The target was a CENP-V/GFA domain-containing protein from Streptomycetaceae.

Target sequence: MAESIVVPDLWTGHCQCGDHAYEASGIPNDPHLCSCEHCTRLSGAPAMAWVGFHRDALKWTGPVGEPTYFSTWPTLHRGSCQRCRTQLTSVADGSDMIMVAIFSLSRSAELAPVGHSYREEAAPWMAITLAPDPQRRT

Starting antibody Fv, numbered sequentially along each chain: VH: EVQLVQSGAEVKKPGSSVKVSCKASGGSFSNSYISWVRQAPGQGLEWMGAINVMFGLTNYAQKFQGRVTITADESTSTAYMELSSLRSEDTAVYYCARFLFDGPRQWYWGQGTLVTVSS VL: NFMLTQPHSVSESPGKTVTISCTRSSGSISKFIVQWYQQRPGSAPTTVIYEDTKRPSGVPDRFSGSIDSSSNSASLTISGLKTEDEADYYCQSYDSSNFTMIFGGGTKLTVL

In silico complex, binder last:
């Protein structure tokens, strides 16, 4: 097989109302689910989906700028739109990475989760099974 | 072509209110974030607040919180800014500016509306 | 809140090049888009640069914008200066709070 290498160069995302919009360049890192209490309580969902980009690769491009942050741990900060409440980012102190909510991205369907953090804390009435990794493409 | 046309100049007494209109054309009005910016004589530009037209969500600068009300009427493609409890230091040119969510990420400016507050 | 600091005035001769700086006091200049506005006396502002470096239709290519992450600043460069370029120039960006637009103090450009 000699498939063309597809190098994604631009990922765009926004909150539901559009006030906070961003562009992230580079290769998305570690798409995953999280069922920790903070993720489930903040979203009202049995899991959130996250993917990482280098902090320097993310630029805020909307008319409002960066979202408002709430600290779930002393060193972990969650960014959301104060107007429409969309969860957008998770930022750890000292990390070079910024996590974005996969479903805030326009190309969210391209980012299959590769793991499930805090799976043991997931609601007992629901089983979440990740799709098998399709054979390599490209 | 994106255009913003504002209402005409006004002379107001201290303690009264003024409501400035900003009629937009070009692109979908619902896909607008509309800011209001003022400029006192000889001074720079000062942001007052904005509205996300589609959702009716407003954001106001702290300095103007409680005195400014920004609204939009989708049926007439017009945004409004109302400033109450006017003082002489509110004498300024008031501009609307429009950011289109689905266009170039730039601001388009109205022509300005002079509001003079004098006793 | 943060500040965008511009020189109060600059002057240069016709045909020469001028650069107007816009320095951000806190947070990274490169995390947000930067806009530049021209305001001639008695007129509304007009956009001459958006998204750091892009020109709206009708803006001459002698206007250019740039970002310098190391000095945490944006710059507007006008080459081949003409007398009609005499105006006030404002940079604009965004803060990390809920306020949408933060303007520089403005720079009066005089073309001698």
């Amino acid at each position: 097989m000699a498939e063309s290498i597809v190098v994604p160069d631009l990922w765009t995302g926004h909150c539901q109302c559009g006030d906070h919009a961003y562009e992230a360049s580079g290769i998305p890192n570690d798409p995953h689910l999280c069922s920790c209490e903070h993720c489930t309580r903040l979203s009202g969902a049995p899991a959130m989906a996250w993917v990482g980009f280098h902090r320097d690769a993310l630029k805020w491009t909307g008319p409002v700028g960066e979202p408002t942050y709430f600290s779930t741990w002393p060193t972990l900060h969650r960014g959301s739109c104060q107007r429409c409440r969309t969860q957008l980012t998770s930022v750890a102190d000292g990390s070079d990475m910024i996590m974005v909510a996969i479903f805030s991205l326009s190309r969210s369907a391209e980012l299959a989760p590769v793991g499930h953090s805090y799976r043991e804390e997931a609601a007992p009435w629901m089983a979440i099974t990740l799709a098998p990794d399709p054979q390599r493409r490209t | 072509e994106v255009q913003l046309v504002q209402s005409g100049a006004e002379v107001k007494k201290p303690g009264s209110s003024v409501k400035v209109s900003c009629k937009a054309s070009g692109g979908s009005f619902s896909n607008s974030y509309i800011s209001w910016v003022r400029q006192a004589p000889g001074q720079g530009l000062e942001w007052m607040g904005a509205i996300n037209v589609m959702f009716g969500l407003t954001n106001y600068a702290q300095k103007f919180q409680g005195r400014v009300t920004i609204t939009a009427d989708e049926s007439t493609s017009t945004a409004y800014m109302e400033l109450s409890s006017l003082r002489s230091e509110d004498t300024a040119v008031y501009y609307c500016a429009r950011f289109l969510f689905d266009g170039p990420r730039q601001w388009y400016w109205g022509q300005g509306t002079l509001v003079t507050v004098s006793s | 809140n943060f500040m965008l600091t511009q020189p109060h005035s600059v002057s240069e001769s016709p045909g020469k090049t001028v650069t107007i700086s816009c320095t951000r006091s806190s947070g990274s200049i490169s995390k947000f888009i930067v806009q530049w506005y021209q305001q001639r006396p008695g007129s509304a502002p007009t956009t001459v640069i958006y998204e750091d470096t892009k020109r709206p239709s009708g803006v001459p290519d002698r206007f250019s914008g740039s970002i310098d992450s190391s000095s945490n600043s944006a710059s507007l460069t006008i080459s081949g200066l003409k007398t009609e370029d005499e105006a006030d120039y404002y940079c604009q960006s965004y803060d990390s709070s809920n306020f949408t637009m933060i303007f520089g103090g403005g720079t009066k450009l005089t073309v001698l």

All structures and changes in binding described here were predicted, not measured.

The first candidate carried light N98Q in CDR-L3, where the asparagine only grazed target T68 and Q82. In the prediction, this variant looked like a far worse binder than the starting design, which remained the running best. The antibody could not be placed confidently on the target, so no contacts were available to explain the cost of one extra methylene.

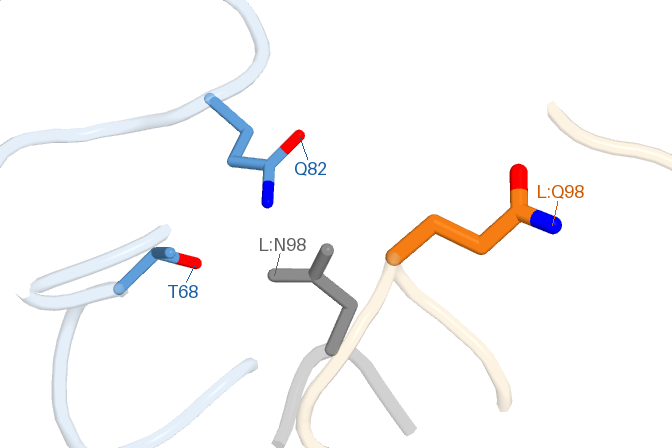
Light N98Q is shown near target T68 and Q82, with the old side chain gray, the new one orange and target residues blue. Here and below, any dashes link polar atoms that lie close in one sampled model; the text goes by what most predictions agree on, which may be fewer bonds.

The second candidate combined heavy F101I in CDR-H3 with light K31Y in CDR-L1. The phenylalanine had rested against target G18 and P63, while the lysine made a backbone hydrogen bond with target W60 and a salt bridge with E66. Following these replacements, the antibody was predicted to bind much more weakly, and neither was kept. No reliable complex emerged. Loss of the flat ring, the positive charge or both may have been responsible.

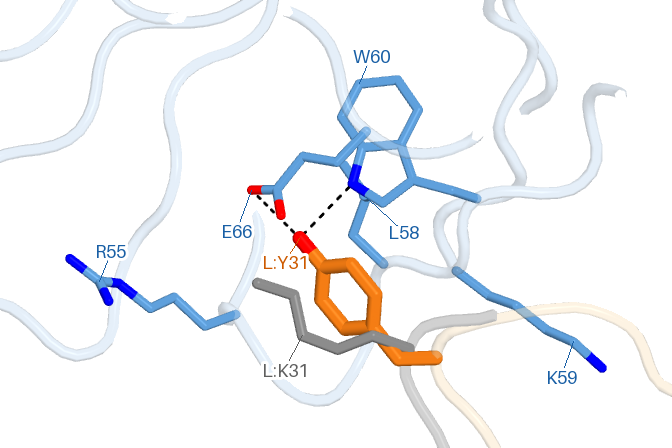
Light K31Y is shown with target R55, L58, K59, W60 and E66.

The third candidate introduced light D95G and T100P in CDR-L3. The aspartate had brushed target V64 and E66, and the threonine lay against V64. With both installed, the antibody was expected to prove a far superior binder, and it became the running best. Light G95 formed a backbone-to-backbone hydrogen bond with target E66, light P100 stayed against target V64, and light S97 gained a hydrogen bond to target H20. Removing a carboxylate near a glutamate may have eased the loop's approach while proline stiffened it, although the two effects were not separated.

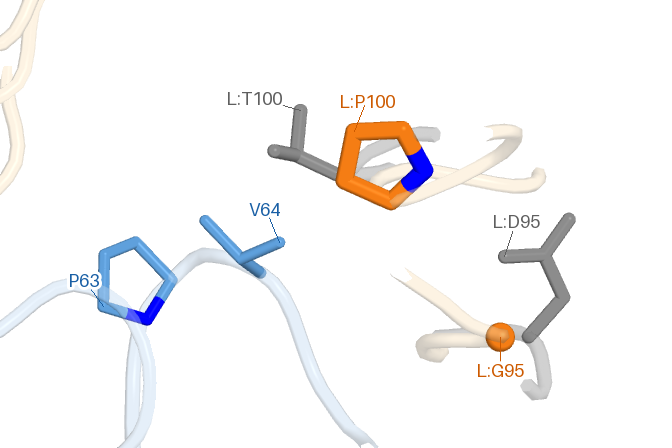
Light D95G and T100P are shown with target P63 and V64.

The fourth candidate paired heavy F55L in CDR-H2 with heavy R105F in CDR-H3. The original phenylalanine had contacted target C17, and the arginine lay along target E23 and T61, forming a salt bridge with E23. As modelled, this variant looked like a much worse binder than the running best and was dropped. Its position on the target was uncertain, but losing the charge pair was a plausible contributor.

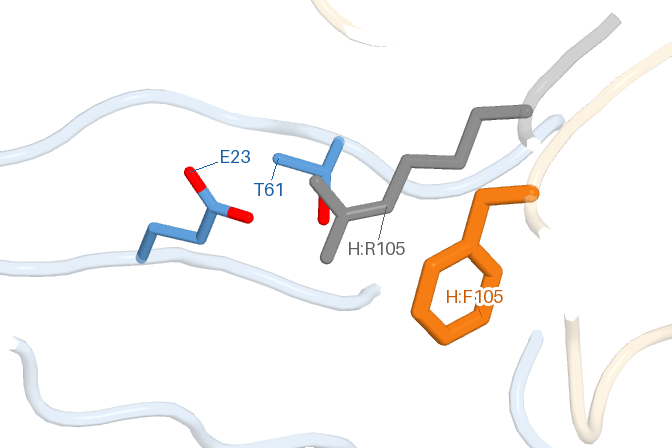
Heavy R105F is shown with target E23 and T61.

The fifth candidate contained heavy R105T and light S96I, replacing the arginine paired with target E23 and a CDR-L3 serine that skimmed target V64 and E66. Following these replacements, computed binding was far weaker, and the running best stood. Heavy T105 scarcely reached target T61, and light I96 only grazed target E66 and P67. Light F32 lost its contacts with target K59 and G65, and light S97 its bond to target H20. The missing salt bridge was again a likely factor, though the disturbed light chain could also have mattered.

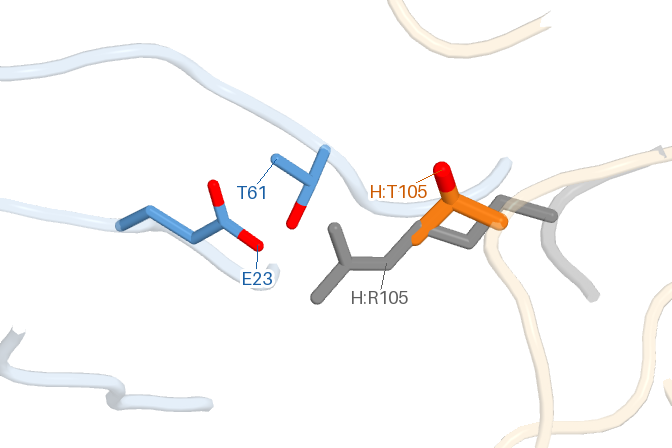
Heavy R105T is shown with target E23 and T61.

The sixth candidate carried light Y94P alone, at a CDR-L3 tyrosine that leaned on target P63 and G65. With proline installed, the antibody was predicted to be a superior binder and became the running best. Light P94 retained only the packing against target G65. The contacts therefore did not explain the gain, which may have come from proline restraining the loop in a suitable shape.

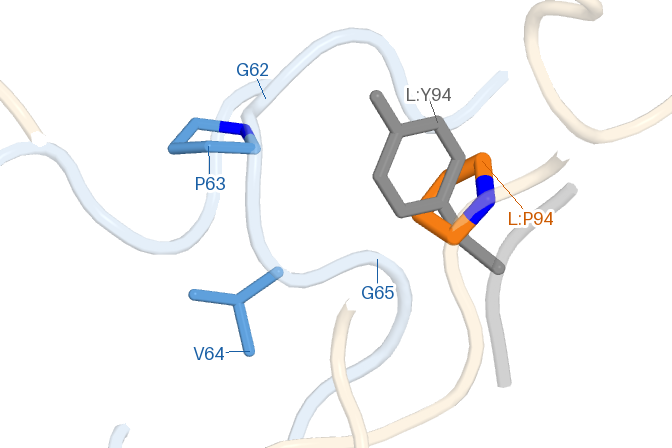
Light Y94P is shown with target G62, P63, V64 and G65.

The seventh candidate combined heavy F55K and F99V, whose original rings had rested on target C17 and P63, respectively. This variant looked like a far worse binder in the prediction and was set aside. Heavy K55 lay against target Q16 and C17, but heavy V99 hardly reached P63. Heavy Y33 and N52 lost their hold on target D19, although heavy L57 gained contacts with target R83. One or both rings probably helped to seat the heavy chain.

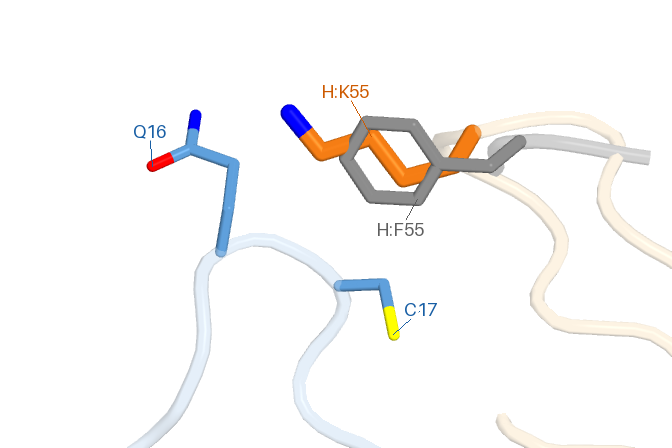
Heavy F55K is shown with target Q16 and C17.

The eighth candidate introduced light N98L, where the asparagine now made only marginal contact with target Q82. Following this replacement, the antibody was expected to bind more weakly, so asparagine stayed. Leucine was just as marginal against Q82, and heavy F99 gained packing on target G62, leaving the decline unexplained by contacts. Together with the glutamine result, this suggested that the loop preferred a short polar side chain here.

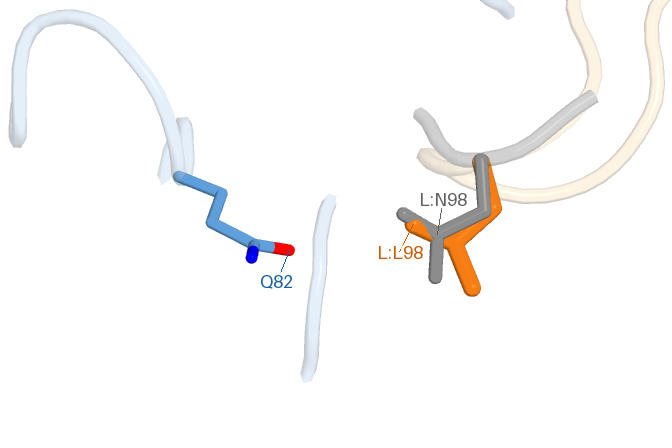
Light N98L is shown with target Q82.

The ninth candidate paired light I33N in CDR-L1 with light S97I in CDR-L3. The original isoleucine had sat against target T61, while the serine loosely bordered target H20, V64, E66, T68 and Q82. With both installed, the antibody was computed to be a superior binder and became the running best. Light N33 hydrogen-bonded to target K59, which lost its bonds to the backbone of light S30 and F32. Light I97 packed against target V64 and R83, and heavy L57 also met R83. An amide acceptor for the lysine and a larger nonpolar surface for the valine could each have helped.

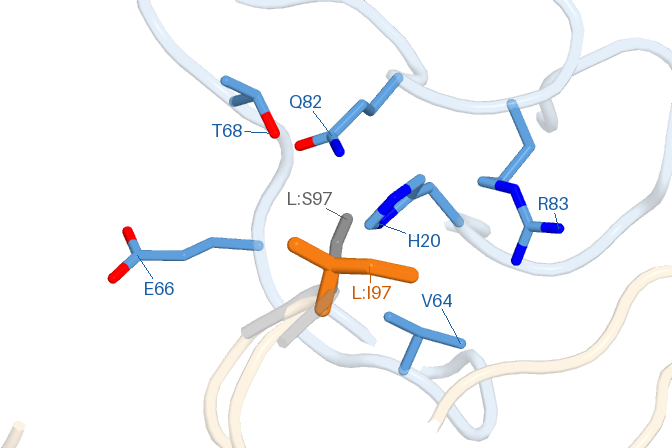
Light S97I is shown with target H20, V64, E66, T68, Q82 and R83.

The tenth candidate carried only heavy F99N, removing a CDR-H3 ring from target P63. The modelled variant looked like a worse binder than the running best and was not retained. Asparagine made little contact with P63, and heavy R105 lost its salt bridge and packing, although light K31 gained a hydrogen bond to the backbone of target R55. Aromatic faces pack well on proline, and this one may also have supported the rest of its loop.

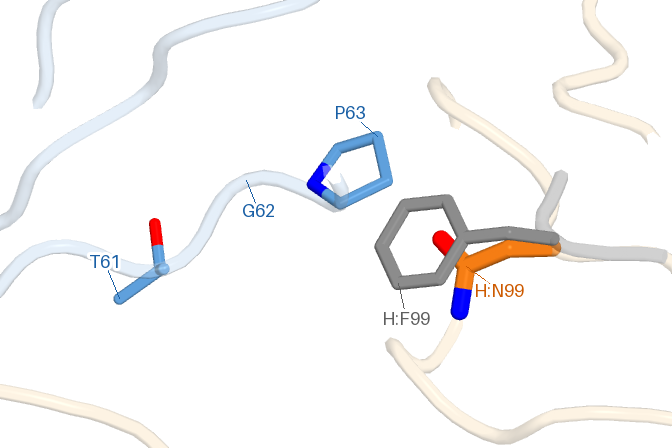
Heavy F99N is shown with target T61, G62 and P63.

The eleventh candidate combined heavy F99L, at the same ring on target P63, with light I97G, at the isoleucine against target V64 and R83. Following these replacements, predicted binding was weaker, and neither was carried forward. Leucine still met P63, but glycine made no lasting contact. Despite some gains nearby, heavy W107 lost its packing on target P63, and light G95 its bond to target E66. Reduced nonpolar bulk at either site may have loosened the fit.

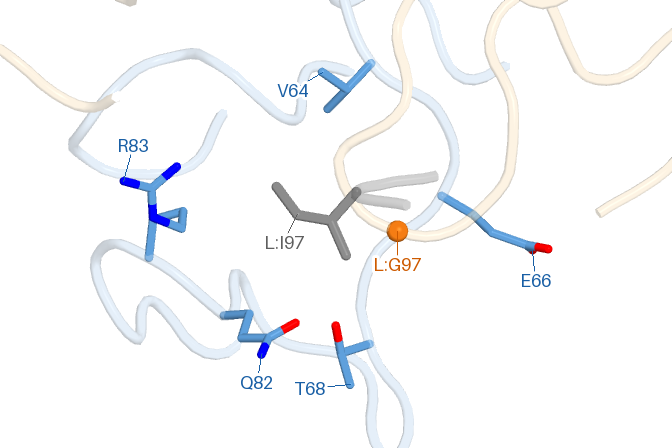
Light I97G is shown with target V64, E66, T68, Q82 and R83.

The twelfth candidate contained heavy N59D in CDR-H2 and light G95N. The original asparagine had brushed target R83, and the glycine bonded to the backbone of target E66. With these installed, the antibody was expected to prove an inferior binder, leaving the running best unchanged. Heavy D59 formed no salt bridge with target R83, and light N95 kept the backbone bond. The contacts offered no clear cause, though a side chain at light position 95 may have strained the loop.

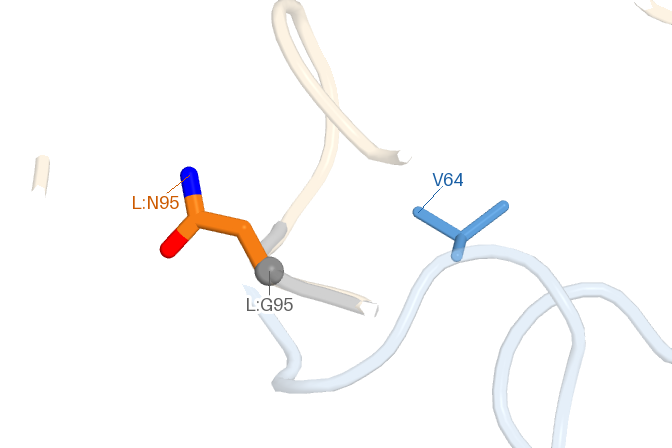
Light G95N is shown with target V64.

The thirteenth candidate introduced light S96K and I97S. The original serine had shared a backbone hydrogen bond with target V64, and the isoleucine lay against target V64 and R83. This variant looked like a worse binder in the prediction and was discarded. Neither new residue held a steady contact, and light G95 lost its bond to target E66, while light N98 engaged target H20, V64 and Q82. CDR-L3 had apparently shifted into a less favorable arrangement.

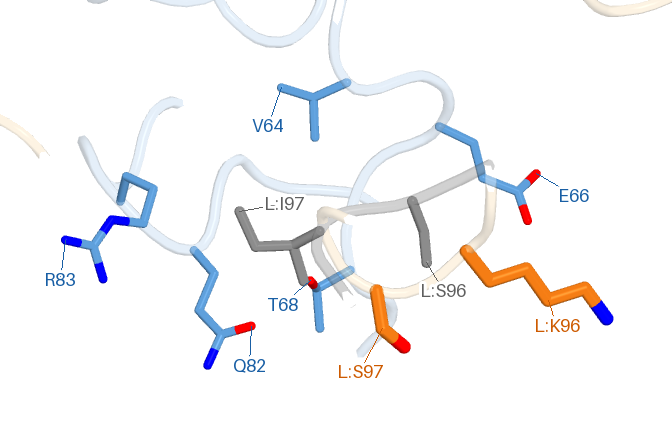
Light S96K and I97S are shown with target V64, E66, T68, Q82 and R83.

The fourteenth candidate paired light N33Q and G95F, at residues hydrogen-bonded to target K59 and E66, respectively. Following these replacements, the antibody was predicted to bind more weakly, and the running best stood. Glutamine lay against target K59 and T61 without the hydrogen bond, whereas phenylalanine preserved the backbone bond to E66. The longer amide may have been poorly positioned, or the loop may have needed glycine's conformational freedom.

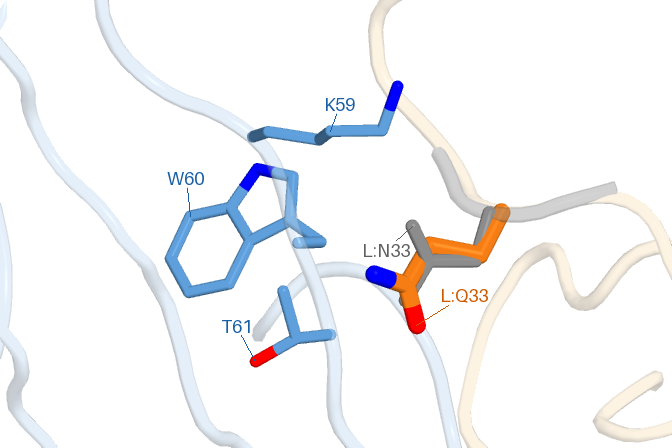
Light N33Q is shown with target K59, W60 and T61.

The best design overall was the ninth candidate, carrying light I33N, Y94P, D95G, S97I and T100P with an unchanged heavy chain. Its interface was modelled with confidence, and it was predicted to bind far better than the starting design.

Its sequence: VH: EVQLVQSGAEVKKPGSSVKVSCKASGGSFSNSYISWVRQAPGQGLEWMGAINVMFGLTNYAQKFQGRVTITADESTSTAYMELSSLRSEDTAVYYCARFLFDGPRQWYWGQGTLVTVSS VL: NFMLTQPHSVSESPGKTVTISCTRSSGSISKFNVQWYQQRPGSAPTTVIYEDTKRPSGVPDRFSGSIDSSSNSASLTISGLKTEDEADYYCQSPGSINFPMIFGGGTKLTVL

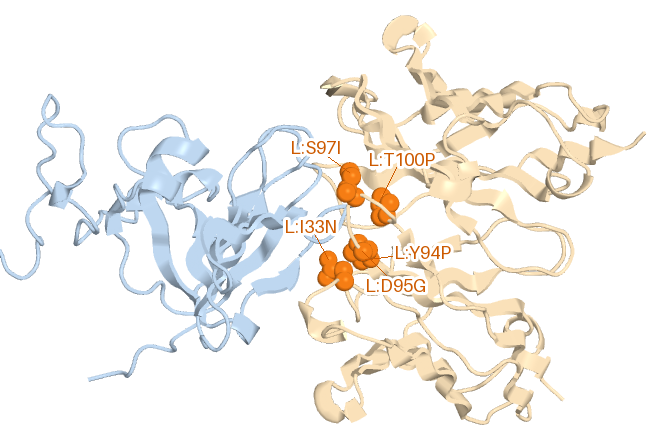
The whole final complex is shown with the target pale blue, the antibody pale orange and side chains that differ from the start as orange spheres.

The predictions favored a binder that gripped the target loop from T61 to E66 with both chains. Aromatic heavy Y33, F99, F101 and W107 surrounded target P63. On the flanks, heavy F55 and L57 gave target C17 a nonpolar cover, heavy N52 hydrogen-bonded to target C17 and D19, and positively charged heavy R105 paired with target E23. Aromatic light F32 lay against target W60, while the short amide of light N33 and acidic light D52 met target K59. In CDR-L3, the preferred combination was proline at 94 and 100, glycine at 95, serine at 96 and nonpolar isoleucine at 97, with backbone hydrogen bonds to target V64 and E66. The predictions disfavored removing the heavy-chain phenylalanine rings or the charge of heavy R105, enlarging light G95 or S96, shrinking light I97, and exchanging light N98 for glutamine or leucine. Of these cautions, only those for heavy F99 and light N98 rested on single replacements.